Engineer: The target is an ABC transporter ATPase from Cytophagales, possibly just one domain of it: MYLEFEDIAAHARIWIYQSDRKFTQEEVSWIKDRLKAFCEQWNTHGALMPTSFEIKFDQVIILSVDESNLGASGCSIDSSVKTLREIEQKLGVNLIDQGKVGFLASEDTLAVNSVFGIKESVQSGLVNPETLVLNPLVKEKADLENKWLIPAKESWLNKYFEN

The starting minibinder is: QLDMSGLSPEKRRQLRQLERFIEEYVDQDVDEEFKVLMNQARGLMPGISDEFIEEFTRQAKRRYRRRRRRERRRRREEQ

Predicted starting complex, target first:
Amino acid sequence: MYLEFEDIAAHARIWIYQSDRKFTQEEVSWIKDRLKAFCEQWNTHGALMPTSFEIKFDQVIILSVDESNLGASGCSIDSSVKTLREIEQKLGVNLIDQGKVGFLASEDTLAVNSVFGIKESVQSGLVNPETLVLNPLVKEKADLENKWLIPAKESWLNKYFEN
Amino acid sequence: QLDMSGLSPEKRRQLRQLERFIEEYVDQDVDEEFKVLMNQARGLMPGISDEFIEEFTRQAKRRYRRRRRRERRRRREEQ
């Protein structure tokens, strides 16, 4: 059962997938259509769940499930990952691979680095203590308001600024 | 002994990717980076325990270290 992202519950569980590149506007439209169709039929053991998606910065896909009545199963999550693999193959992007760190290079421009390569962006000054980074630890829709984009000094990246 | 039975193709793919990261970076000072990586992997592998992932990581490190010892021995024998 598809809901608009603004309408799904604040405690809804989320999964966040960072693309290795920005989507074009045509690609965003295609992704929205594909994810809406998936959310309409997304189920746990054959029962429909209240679900949604969002696209941020034309580069980040957020999937969401309201687990108030029924929890997503391992099979439910596997089906969502299968859908994301389809998007990867269609667009030639990387969405699912582990080890990505996103930060705002400007107000509306997201840069996505390898978690093992972010040190070079810090050393060059592209990432400084005030740079907003995407917090990988957020779990619920409500976290997106105040806990998702945080200063690098308040994140695990703080180790690169300490002496 | 790790029980791999019943793991979905996606969970197996996630574990293989984790092992590749371990092999590439285990000799570097990247402990915080591994914590971020493992948290992302857990989100993609529901129902897999922290203990399973920790043991998987330990076994991957052992396999890598054995391979490195064999490589060093072989290079000395060639000199």
């Amino acid at each position: 059962m598809y809901l608009e992202f603004e309408d799904i519950a604040a405690h809804a569980r989320i999964w966040i997938y960072q693309s290795d590149r920005k989507f074009t506007q045509e690609e965003v439209s295609w992704i929205k259509d594909r994810l809406k169709a998936f959310c309409e039929q997304w189920n746990t053991h054959g029962a429909l769940m209240p679900t949604s998606f969002e696209i941020k910065f034309d580069q980040v896909i957020i999937l969401s499930v309201d687990e108030s009545n029924l929890g997503a199963s391992g099979c439910s999550i596997d089906s969502s990952v299968k859908t994301l693999r389809e998007i990867e193959q269609k667009l030639g992007v990387n969405l699912i691979d582990q080890g990505k760190v996103g930060f705002l290079a400007s107000e509306d421009t997201l840069a996505v680095n390898s978690v093992f390569g972010i040190k070079e962006s810090v050393q060059s000054g592209l990432v400084n203590p005030e740079t907003l980074v995407l917090n990988p630890l957020v779990k619920e829709k409500a976290d997106l308001e105040n806990k998702w984009l945080i200063p690098a000094k308040e994140s695990w990246l703080n180790k690169y600024f300490e002496n | 002994q790790l029980d791999m039975s019943g793991l979905s193709p996606e969970k197996r793919r996630q574990l293989r990717q984790l092992e590749r990261f371990i092999e590439e970076y285990v000799d570097q000072d990247v402990d915080e980076e591994f914590k971020v990586l493992m948290n992302q992997a857990r989100g993609l592998m529901p129902g897999i325990s922290d203990e399973f992932i920790e043991e998987f990581t330990r076994q991957a490190k052992r396999r890598y270290r054995r391979r490195r010892r064999r490589e060093r021995r072989r290079r000395r024998e060639e000199q």

Analyst: All structures and effects on binding discussed here are computed, not measured.

Engineer: The binder's loop residue Pro46 rests against the target's Ile77. Tell me whether the P46E variant gains or loses affinity.

Analyst: It gains a great deal of predicted affinity and becomes the parent sequence. Glu46 keeps the Ile77 contact, adds the target's Gly74 and forms a salt bridge with the target's Arg13. That charge pairing probably drives the gain, though the binder's Gly43 also picks up a backbone hydrogen bond to the target's Trp15.

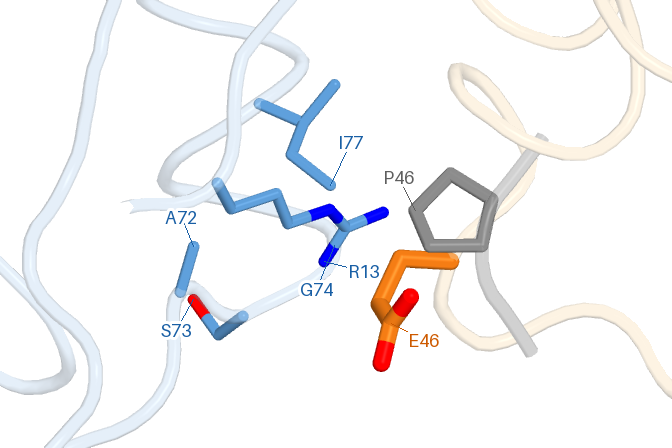
P46E near the target's Arg13, Gly74 and Ile77, with the old side chain gray, the new one orange and target residues blue. Here and below, any dashes link polar atoms that lie close in one sampled model; the description keeps to bonds found in a majority of the models.

Engineer: Leu44, in the binder's second helix, touches the target's Tyr17 and Gln98. Does L44N strengthen the binder's hold?

Analyst: No, predicted binding gets much weaker. No reliable pose emerges, so I can't describe new contacts. Asparagine is shorter and polar, and presumably cannot replace leucine's hydrophobic packing.

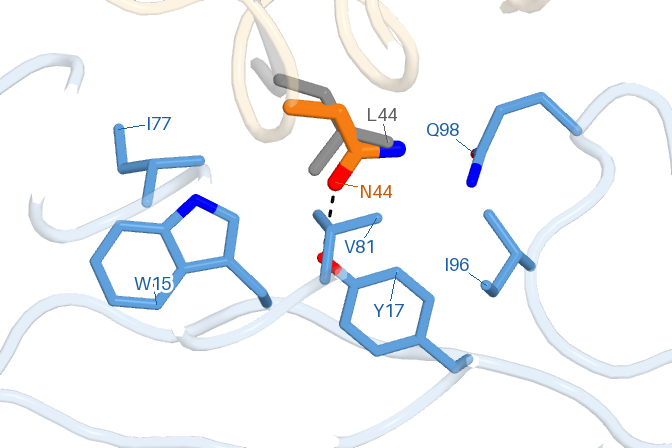
L44N beside the target's Tyr17, Val81 and Gln98.

Engineer: In the same helix, Gln40 contacts the target's Gln98 and hydrogen-bonds to the Gly99 backbone. Briefly: Q40R and binding?

Analyst: Impairs it severely, by prediction. Arg40 hydrogen-bonds to the target's Gln98 and Ile16 backbone and touches Pro136, but the Gly99 bond disappears, as does the contact between the binder's Val36 and the target's Val115. The longer, charged side chain seems a poor fit despite finding new partners.

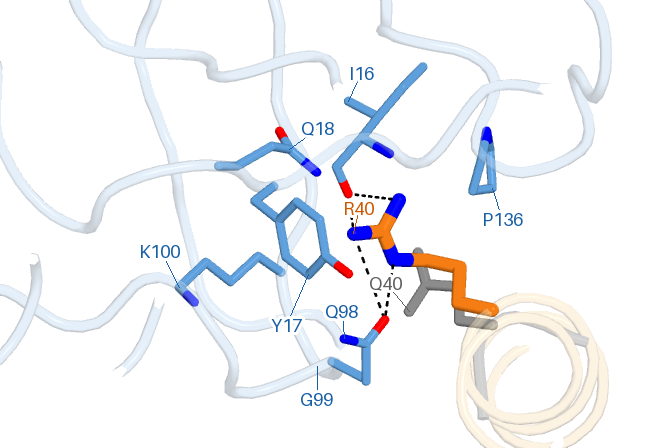
Q40R among the target's Ile16, Gln98, Gly99 and Pro136.

Engineer: The binder's Glu46 pairs with the target's Arg13 and touches Gly74 and Ile77. Should I expect E46R to leave binding intact, or change it?

Analyst: Expect a large change for the worse. Arg46 still touches Ile77 and hydrogen-bonds to the target's Ala72 backbone, but it puts a positive charge beside the target's Arg13. Attraction likely turns into repulsion, which supports the salt bridge as the source of glutamate's advantage.

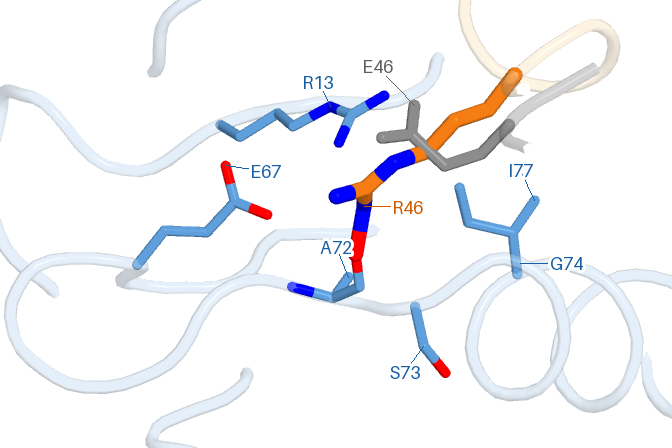
E46R near the target's Arg13, Ala72 and Ile77.

Engineer: Back to the binder's Gln40, which meets the target's Gln98 and Gly99. Does Q40N weaken the interaction?

Analyst: Yes, it weakens the modelled interaction. Asn40 keeps the Gln98 contact but loses the hydrogen bond to Gly99. It offers the same amide on a chain one carbon shorter, so reach appears to matter.

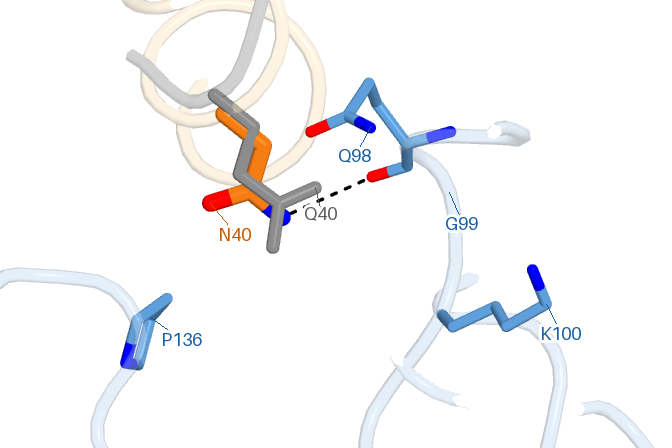
Q40N beside the target's Gln98, Gly99 and Lys100.

Engineer: Gly43, in the binder's second helix, hydrogen-bonds through its backbone to the target's Trp15. Judge the G43W variant: does binding drop?

Analyst: Yes, predicted binding drops sharply. Trp43 lies against the target's Trp15, Ile77 and Val81, but the backbone bond is gone, and the binder's Glu46 loses touch with the target's Gly74. The bulky ring may block the close approach that glycine allows.

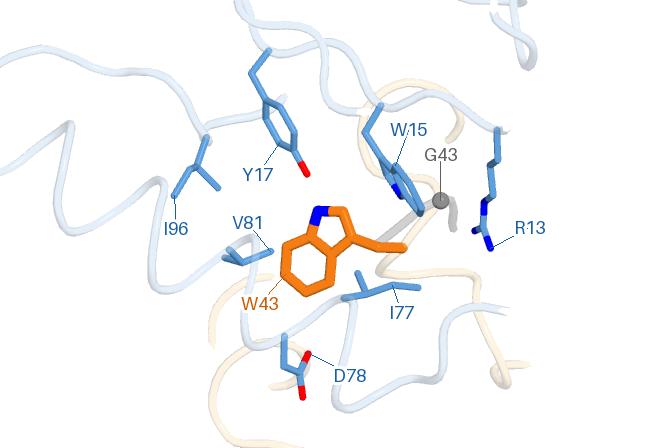
G43W among the target's Trp15, Ile77 and Val81.

Engineer: Asp29, in a binder loop, has no consistent contact with the target. Does the D29R variant gain or lose affinity?

Analyst: It loses a lot of predicted affinity. Arg29 makes no lasting contact either, so direct interactions don't explain this. The binder's Phe34 and Leu37 come off the target's Phe116 while its Glu24 moves onto it, suggesting that the loop influences how the helices sit.

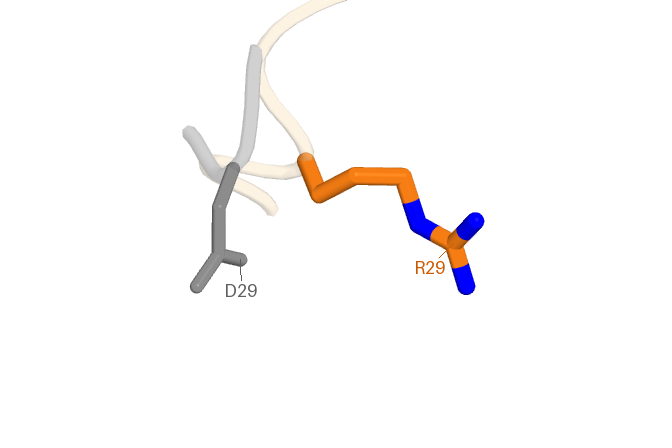
D29R, with no target residue close enough to be drawn.

Engineer: Phe21, in the binder's first helix, lies against the target's Phe116. Does F21P strengthen the hold?

Analyst: No, computed binding stays roughly where it was, and the parent sequence keeps Phe21. Pro21 still touches Phe116, so a small nonpolar ring may suffice. Proline usually strains a helix, though, so I wouldn't generalize from this tolerance.

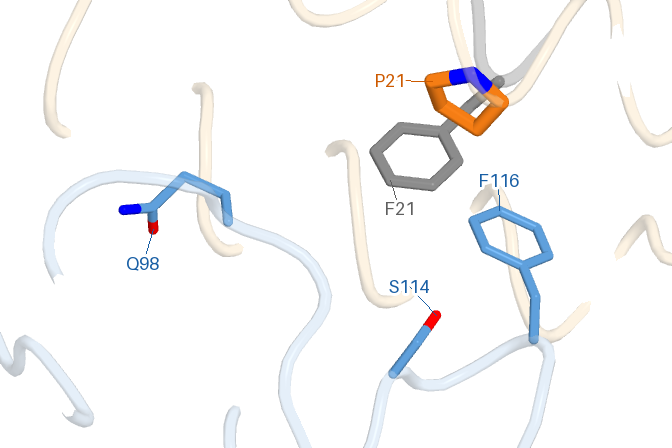
F21P near the target's Gln98, Ser114 and Phe116.

Engineer: Take the binder's Asp29 again, with no stable partner on the target. Briefly: D29W and binding?

Analyst: Impairs it badly in the prediction, leaving no trustworthy pose. Since two very different replacements both hurt, aspartate may help shape the loop, but that is only an inference.

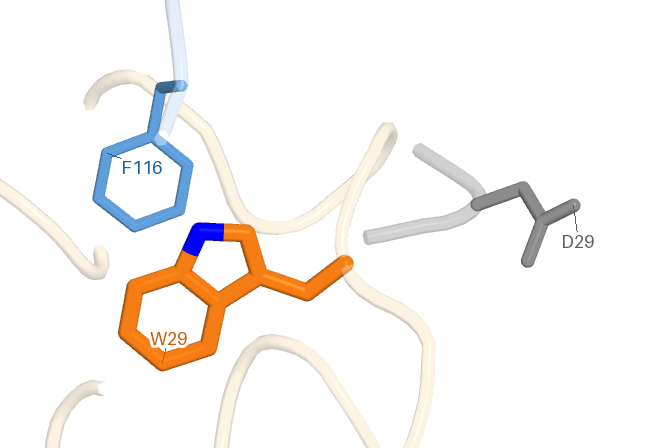
D29W, laid onto the parent sequence's pose, near the target's Phe116.

Engineer: The binder's Phe21 touches the target's Phe116. Should I expect F21E to leave binding intact, or change it?

Analyst: Expect it to change greatly for the worse, with no dependable pose. Phenylalanine and proline both offer Phe116 a nonpolar surface, whereas glutamate's charge would probably be costly to bury there.

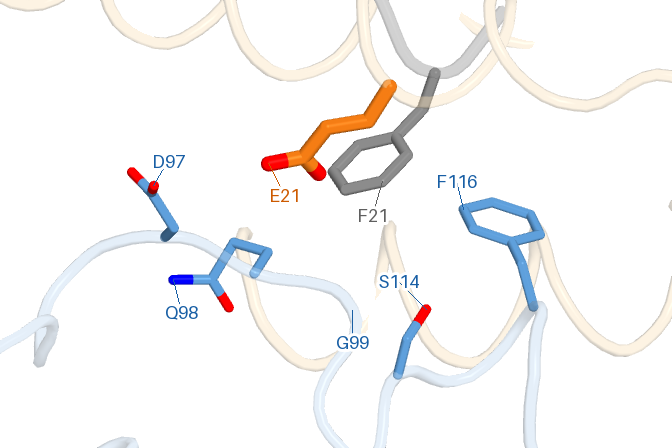
F21E near the target's Asp97, Gln98 and Phe116.

Engineer: Gln14, in the binder's first helix, only grazes the target's Ile96 and Gln98. Does Q14F weaken the interaction?

Analyst: No, the predicted interaction tightens, and this variant becomes the parent sequence, with Glu46 retained. Phe14 settles against Gln98, and the binder's Glu10 and Arg13 now reach the target's Ile96. Glu10 also leaves the like-charged Asp78 of the target, although the binder's Ser8 loses its hydrogen bond there. Fuller packing and less repulsion may both contribute.

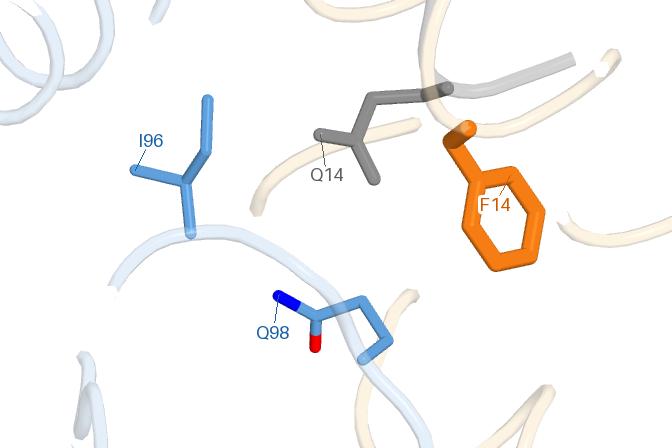
Q14F beside the target's Ile96 and Gln98.

Engineer: In this parent sequence, Gln40 hydrogen-bonds to the backbone of the target's Gly99 and Lys100 and touches Pro136. Judge the Q40R variant here: does binding drop?

Analyst: Yes, it drops steeply in the prediction, and this time the pose is uncertain. With both longer and shorter replacements faring worse, glutamine seems well matched to this stretch of target backbone.

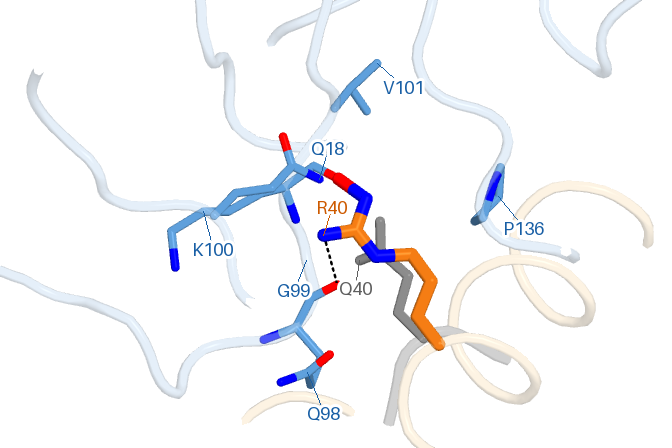
Q40R near the target's Gly99, Lys100 and Pro136.

Engineer: Glu78, at the end of the binder's third helix, has no regular contact with the target. Does the E78S variant gain or lose affinity?

Analyst: Neither; predicted affinity is essentially unchanged, so Glu78 stays. Ser78 finds no partner either, and this position is probably too remote to matter.

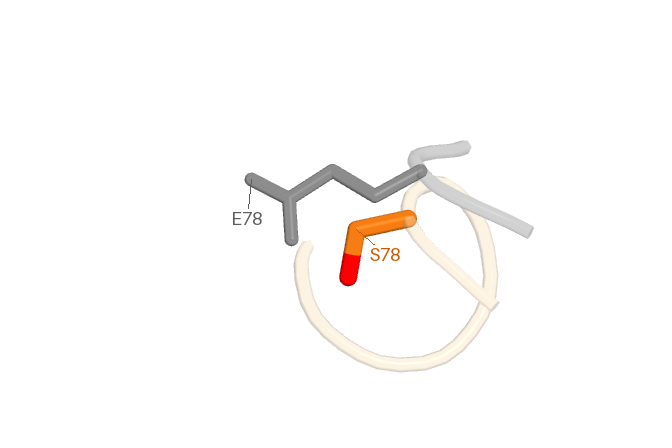
E78S, with no target residue near enough to be shown.

Engineer: The binder's loop residue Val30 rests on the target's Phe116. Does V30Y strengthen the hold?

Analyst: No, modelled binding stays about level, and Val30 is kept. Tyr30 touches the same Phe116, so the larger ring apparently adds little to what valine supplies.

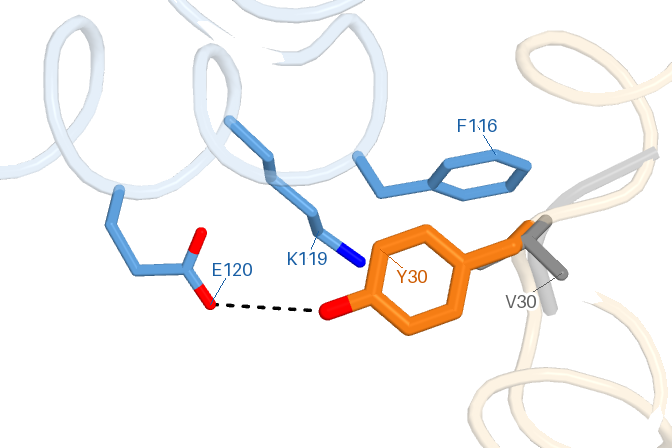
V30Y near the target's Phe116, Lys119 and Glu120.

Engineer: Phe34, in the binder's second helix, also contacts the target's Phe116. Briefly: F34V and binding?

Analyst: Impairs it, as computed. Val34 still reaches Phe116, but the binder's Leu37 no longer does, and its Glu10 loses packing with the target's Arg85 and Ile96. The aromatic ring's bulk may support the surrounding hydrophobic cluster.

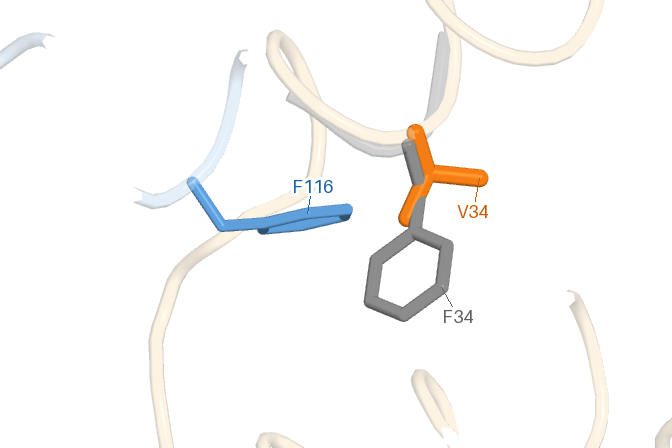
F34V beside the target's Phe116.

Engineer: Which design comes out best overall?

Analyst: The P46E/Q14F variant, which has a confidently modelled interface and is predicted to bind far better than the starting design: QLDMSGLSPEKRRFLRQLERFIEEYVDQDVDEEFKVLMNQARGLMEGISDEFIEEFTRQAKRRYRRRRRRERRRRREEQ

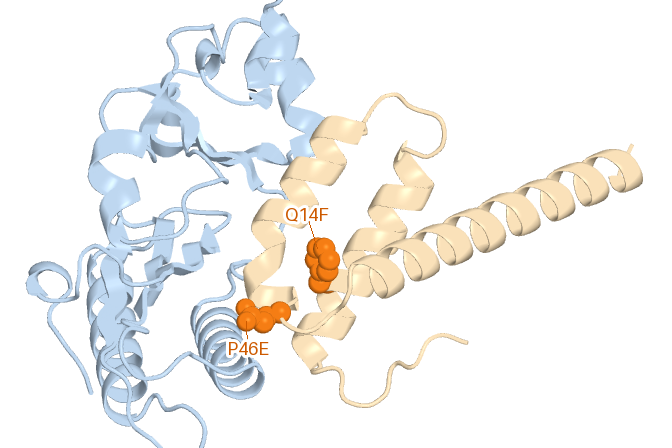
The whole final complex, with the target pale blue, the binder pale orange and the side chains at the P46E/Q14F positions as orange spheres.

Engineer: So what does this target want from a binder?

Analyst: The predictions favor an acidic residue at binder position 46, facing the target's Arg13, and phenylalanine at 14, against the target's Gln98. In the second helix they favor glutamine at 40 for backbone hydrogen bonds, glycine at 43 and hydrophobic leucine at 44.

The target's Phe116 is covered by the binder's Phe21, Tyr25, Val30, Phe34 and Leu37. Positions 21 and 30 allow some variation in size, while 34 prefers its ring to valine. The binder's Glu33 and Val36 also meet the target's Val115 and Trp156, but their importance is untested.

The predictions disfavor positive charge at binder position 46, negative charge at 21, bulk at 43, a small polar residue at 44, and arginine or asparagine at 40. They also favor keeping the binder's Asp29, even though it makes no steady contact with the target.